# Designing a nanobody against Neuromedin U

Target, bacterial Neuromedin U: MRTLPGVIGLLMLLPAISQADEPDAIEKATNPLHLSTSVAVQDYYTPELYGSDRHTNDTLFRATVPVAANDWVPVPQILRMTVPLATRPQPQGYSTGLGDINLFDIFLLKQDGVRIGVGPLITASTASEDELGSGKWQAGLSAIVMKSTPQWMAGTLVQWQKSFAGDDARRDVETATFQPIVIYKLPQGWYLRTSGIWSFNRENDDYYIPVGLGGGRAWKMGGNVVSAFIEPQWTVAHQGDGVPKFTLFAGVSIVM

Starting nanobody, numbered sequentially along the chain: QVQLQESGGGLVQPGGSLRLSCTASESIKNVYSRGWYRQISGKERELVARIGDSGGPTDYSDSVKGRFTITRDNTKNTVYLQMNSLKRGDTAVYYCNAYLGGFYASLYIWGQGTQVTVSS

All structures and binding effects here come from computer prediction, not from experiment.

## Design 1

Q: Do tyrosine 32 to arginine (CDR1), tyrosine 99 to alanine and tyrosine 104 to leucine (CDR3) make a stronger or weaker predicted binder?

A: Neither; it is about equivalent, so the starting nanobody remains the working design. The pose changes. Arg32 sets a like charge beside target Arg170, formerly a hydrogen-bond partner, Ala99 loses target Glu131, and Leu104 hardly meets the target. These contacts do not explain the tie.

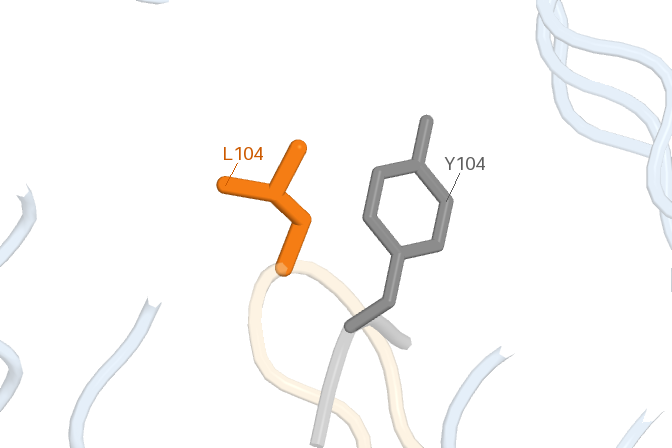
Tyrosine 104 to leucine, overlaid, with old side chains gray, new ones orange and target residues blue, though none is near enough to draw here. These views use one predicted model apiece and draw its polar contacts as dashes; the discussion ignores those that don't recur across predictions.

## Design 2

Q: Up, down or flat: how do tyrosine 104 to serine and alanine 105 to glycine (CDR3) affect predicted binding?

A: Down, with no reliable pose. Tyr104 lay against target Leu49, Arg88, Tyr208, Val243 and Pro244 and hydrogen-bonded to Thr56. Serine probably cannot fill that space, while glycine may loosen the backbone bond to target Gly242.

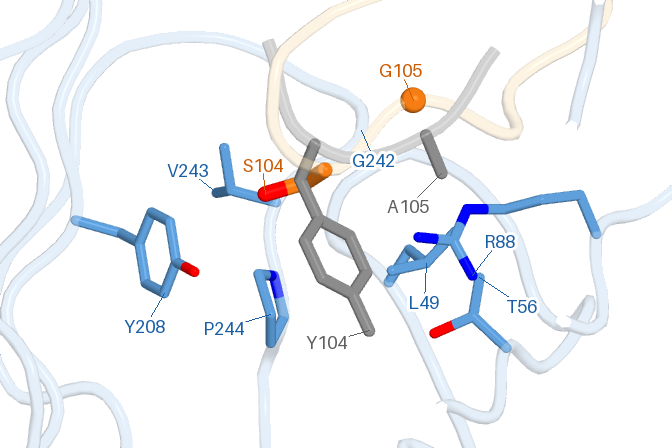
Tyrosine 104 to serine and alanine 105 to glycine, near target Thr56, Tyr208 and Gly242.

## Design 3

Q: In which direction do leucine 107 to tyrosine and tyrosine 108 to aspartate (CDR3) move predicted binding?

A: Neither way, and the working design stands. Tyr107 keeps leucine's contacts with target Asp241 and Gly242. Asp108 abandons target Pro89 to Pro91 and Glu131, but binder Tyr99 now reaches Gln90, perhaps compensating.

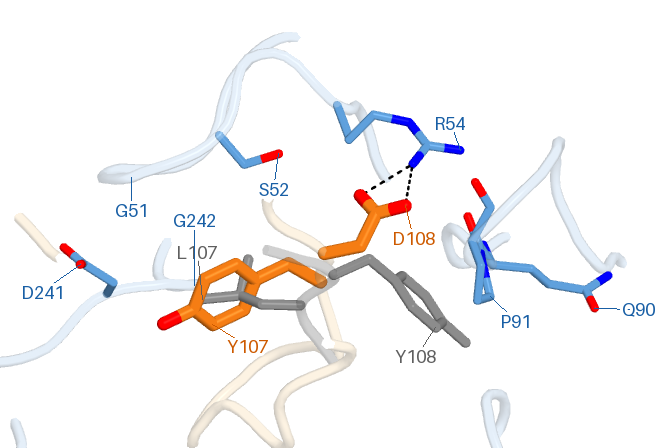
Leucine 107 to tyrosine and tyrosine 108 to aspartate, near target Gln90, Pro91 and Asp241.

## Design 4

Q: Would leucine 107 to glycine with tyrosine 108 to isoleucine be predicted to bind less well?

A: Yes, much less well, and no pose is dependable. Design 3 tolerated losing the ring at 108, so stripping away the side chain that met target Asp241 and Gly242 may matter, alone or in combination.

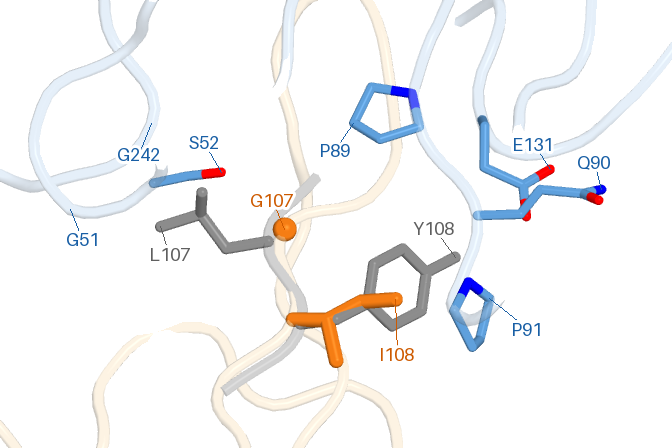
Leucine 107 to glycine and tyrosine 108 to isoleucine, overlaid near target Pro91 and Gly242.

## Design 5

Q: Is the predicted binder stronger or weaker with phenylalanine 103 to leucine, tyrosine 104 to phenylalanine and serine 106 to arginine (all CDR3)?

A: Weaker, without a trustworthy pose. Phe103 covered target Thr175, Ser199 to Asn201 and Asp206 to Tyr208, a surface leucine may fill poorly. Phe104 lacks the hydroxyl for target Thr56, and arginine adds bulk where serine only grazed target Pro89.

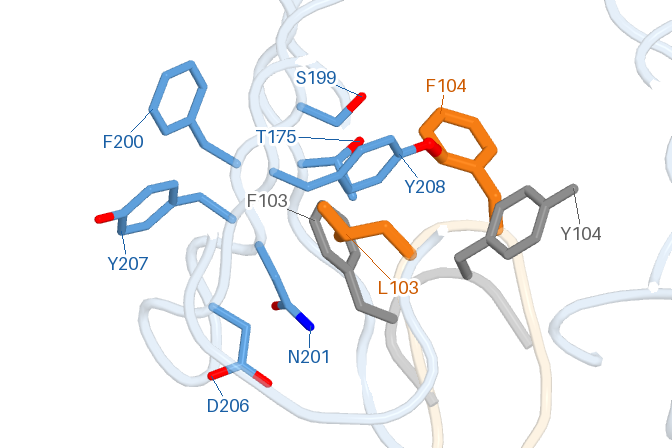
Phenylalanine 103 to leucine and tyrosine 104 to phenylalanine, near target Phe200 and Tyr208.

## Design 6

Q: Is predicted binding up, down or flat after valine 31 to leucine (CDR1), aspartate 53 to serine (CDR2) and phenylalanine 103 to tyrosine?

A: Down, and the pose is uncertain. Valine only brushed target Arg171, but Asp53 formed a salt bridge with it that neutral serine cannot. The new hydroxyl at 103 may also fit badly.

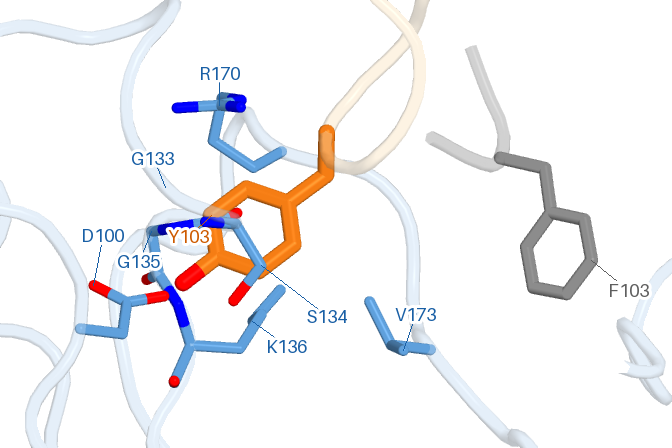
Phenylalanine 103 to tyrosine, overlaid near target Gly133, Lys136 and Arg170.

## Design 7

Q: Which way does predicted binding move with tyrosine 32 to tryptophan and phenylalanine 103 to histidine?

A: Downward, with no convincing pose. Tryptophan lacks the hydroxyl suited to bonding with target Arg170. Histidine, smaller and more polar than phenylalanine, may cover the target's strands less well.

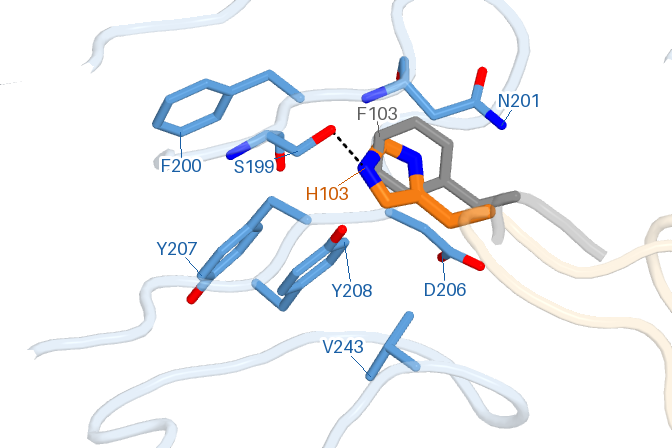
Phenylalanine 103 to histidine, near target Ser199, Phe200 and Tyr208.

## Design 8

Q: Should asparagine 30 to tyrosine (CDR1), phenylalanine 103 to tyrosine and alanine 105 to histidine give poorer predicted binding?

A: Yes, far poorer, and the model cannot place the binder reliably. Asn30 hydrogen-bonded to target Arg171, and Ala105 held target Gly242 backbone to backbone. Larger residues may crowd both sites, although Tyr103 is again a suspect.

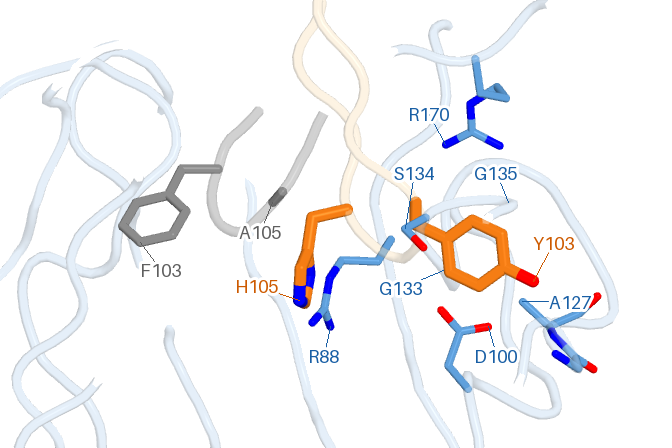
Phenylalanine 103 to tyrosine and alanine 105 to histidine, overlaid near target Arg88 and Arg170.

## Design 9

Q: Do tyrosine 99 to phenylalanine and tyrosine 108 to phenylalanine yield a stronger or weaker predicted binder?

A: A much stronger one, which becomes the working design. Phe99 keeps target Glu131 and adds Gln90 and Pro91. Phe108 gives up the hydrogen bond to Glu131 but stays against Pro89 to Pro91. Nonpolar rings plausibly suit this proline-rich loop, with no hydroxyls to strip of water. Binder Tyr32 also gains target Asp130 and Glu131.

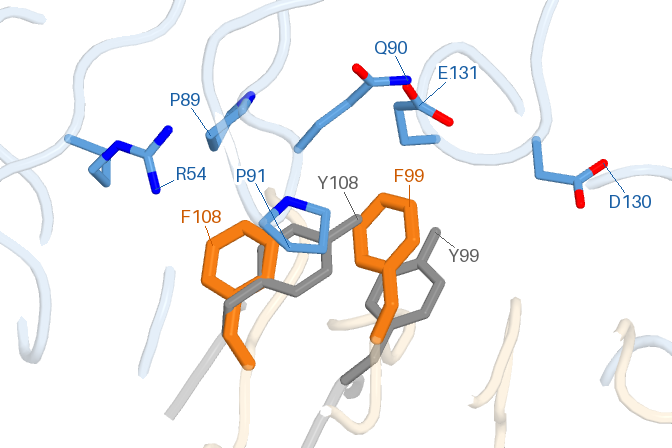
Tyrosines 99 and 108 to phenylalanine, near target Gln90, Pro91 and Glu131.

## Design 10

Q: Up, down or flat: what is predicted for phenylalanine 99 to leucine, serine 106 to threonine and phenylalanine 108 to leucine?

A: Sharply down. Leu99 has no lasting contact, Leu108 retains only target Pro91, and Thr106 loses serine's hydrogen bond to the target's Pro89 backbone. Greasiness alone seems insufficient here; flat rings may matter.

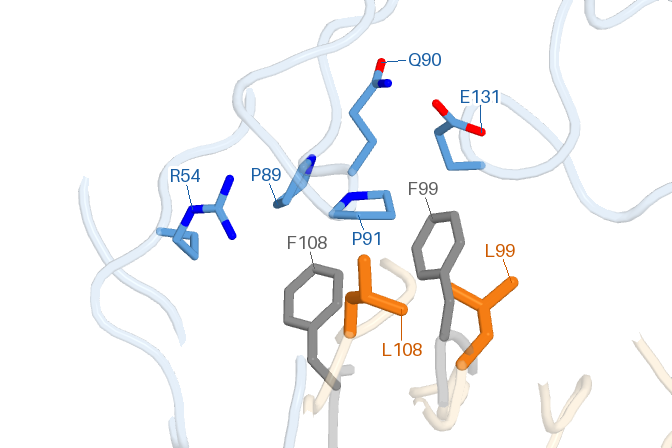
Phenylalanines 99 and 108 to leucine, near target Pro89, Pro91 and Glu131.

## Design 11

Q: In which direction is binding expected to change with lysine 29 to aspartate (CDR1), tyrosine 32 to leucine and tyrosine 104 to isoleucine?

A: Upward, making this the working design. Lys29 had no stable partner, whereas Asp29 forms a salt bridge with target Arg171. Leu32 preserves contact with target Asp130, Glu131 and Arg170. Ile104 loses target Leu49 and Thr56, but keeps Tyr208, Val243 and Pro244, and its backbone bonds to Arg88. The charge pair is a plausible contributor, though no edit is tested alone.

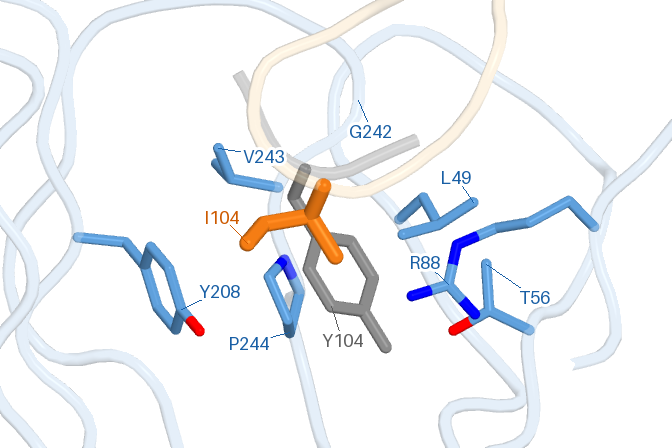
Tyrosine 104 to isoleucine, near target Arg88, Tyr208, Val243 and Pro244.

## Design 12

Q: Would asparagine 30 to aspartate, leucine 32 to lysine and serine 106 to lysine be expected to bind less well?

A: Yes, by a wide margin. Asp30 leaves target Arg171 for Asn204, close to the like-charged Asp206. Lys32 loses leucine's contacts, and Lys106 trades the bond to target Pro89 for a spot near positive Arg170. Repulsion probably contributes, and binder Asp53 replaces Asp29 as Arg171's salt-bridge partner.

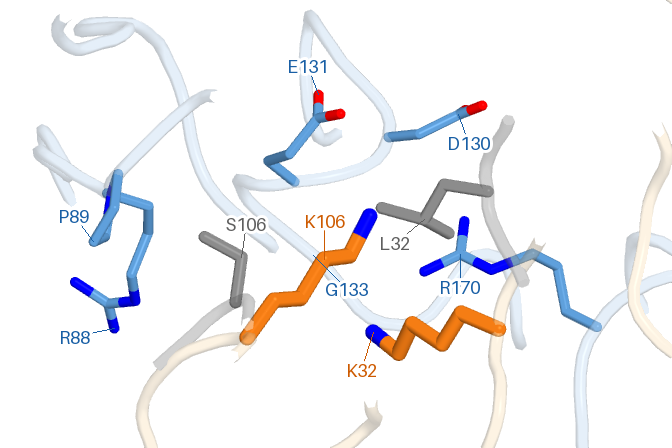
Leucine 32 and serine 106 to lysine, near target Pro89, Glu131 and Arg170.

## Design 13

Q: Is a stronger or weaker binder predicted from aspartate 29 to leucine, leucine 32 to proline and leucine 107 to isoleucine?

A: A far weaker one, in another pose. Leu29 cannot pair with target Arg171, and Ile107 moves from target Asp241 to Pro89. Pro32 loses leucine's packing and may distort CDR1.

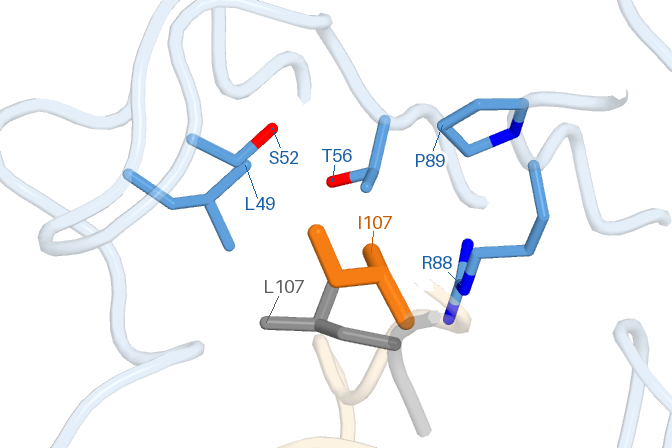
Leucine 107 to isoleucine, overlaid near target Leu49, Arg88 and Pro89.

## Design 14

Q: Do phenylalanine 103 to serine, isoleucine 104 to arginine and serine 106 to alanine send predicted binding up, down or nowhere?

A: Steeply down, and the binder docks differently. Ser103 swaps broad packing for a backbone bond to target Arg88, Arg104 shifts to target Tyr44, and Ala106 has no hydroxyl for target Pro89. Losing two neighbouring hydrophobic side chains probably unseats the loop.

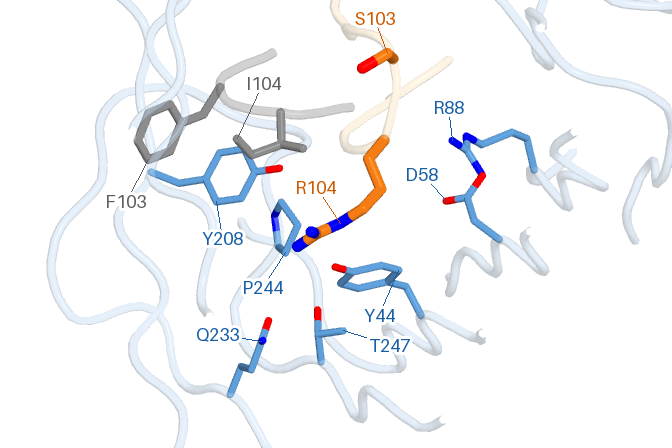
Phenylalanine 103 to serine and isoleucine 104 to arginine, overlaid near target Tyr44, Arg88 and Tyr208.

## Design 15

Q: What direction does predicted binding take with aspartate 29 to lysine, asparagine 30 to tyrosine and leucine 107 to glutamate?

A: Strongly downward. Lys29 forfeits the salt bridge to target Arg171, although Tyr30 rests against both Arg170 and Arg171. Glu107 scarcely reaches target Asp241, which leucine lay against, perhaps because both are negative.

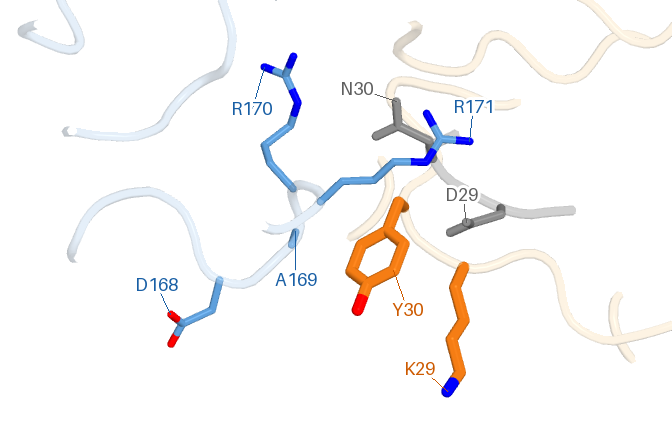
Aspartate 29 to lysine and asparagine 30 to tyrosine, near target Arg170 and Arg171.

## Design 16

Q: Would aspartate 29 to glycine, phenylalanine 99 to methionine and phenylalanine 103 to leucine lower predicted binding?

A: Yes, greatly, and the pose slips. Gly29 loses target Arg171, Met99 leaves target Gln90, Pro91 and Glu131, and Leu103 holds only target Ser199 and Tyr208. Neither aliphatic side chain appears to replace a ring here.

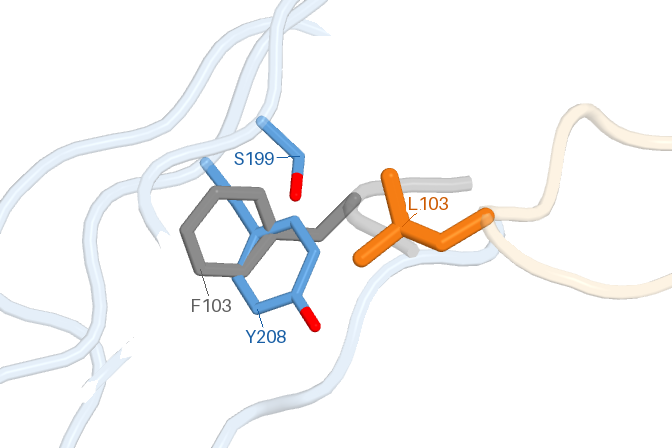
Phenylalanine 103 to leucine, overlaid near target Ser199 and Tyr208.

## Design 17

Q: Do asparagine 30 to lysine, serine 106 to lysine and leucine 107 to asparagine give a stronger or weaker predicted binder?

A: A much weaker one, in a rearranged complex. Lys30 moves from target Arg171 to Arg54, and Asn107 leaves target Asp241. Lys106 exchanges its bond to target Pro89 for a salt bridge with Asp206, which apparently cannot repay the lost contacts.

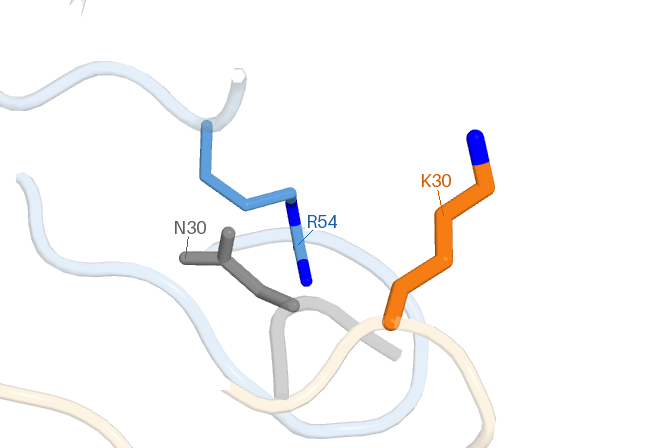
Asparagine 30 to lysine, overlaid near target Arg54.

## What this target wants

Design 11, which carries design 9's edits forward, is best overall, with a confidently modelled interface and far better predicted binding than the start.

Final sequence: QVQLQESGGGLVQPGGSLRLSCTASESIDNVLSRGWYRQISGKERELVARIGDSGGPTDYSDSVKGRFTITRDNTKNTVYLQMNSLKRGDTAVYYCNAFLGGFIASLFIWGQGTQVTVSS

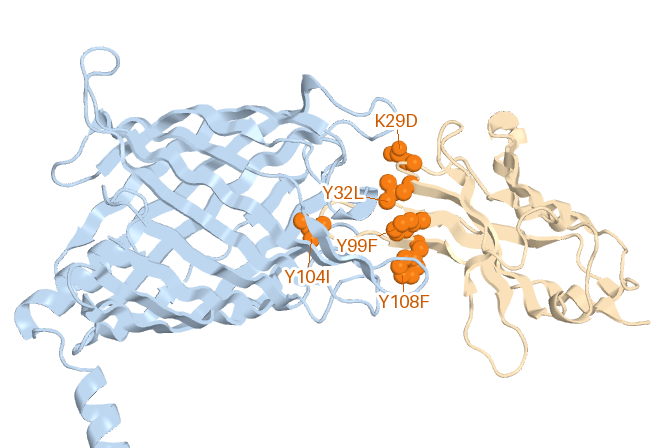
The final complex, with the target pale blue, the binder pale orange and changed side chains as orange spheres.

The predictions favor an interface carried by CDR3. Phe103 covers the target's strands around Phe200 and Tyr208, and every design replacing it fares worse. Phenylalanines at 99 and 108 suit the target's Pro91 loop, while Ile104 fits beside target Val243 and Pro244. Small Ala105 and Ser106 bond to the target's backbone, and Leu107 rests on target Asp241. In CDR1, the favored set is acidic Asp29 and neutral Asn30 at target Arg171, with Leu32 against Asp130, Glu131 and Arg170.

Because edits come in groups, individual preferences remain inferences. The predictions argue against lysine at 29, 30 or 32, bulk or positive charge at 106, glycine or small polar and acidic residues at 107, and flexible aliphatic side chains in place of the three phenylalanine rings.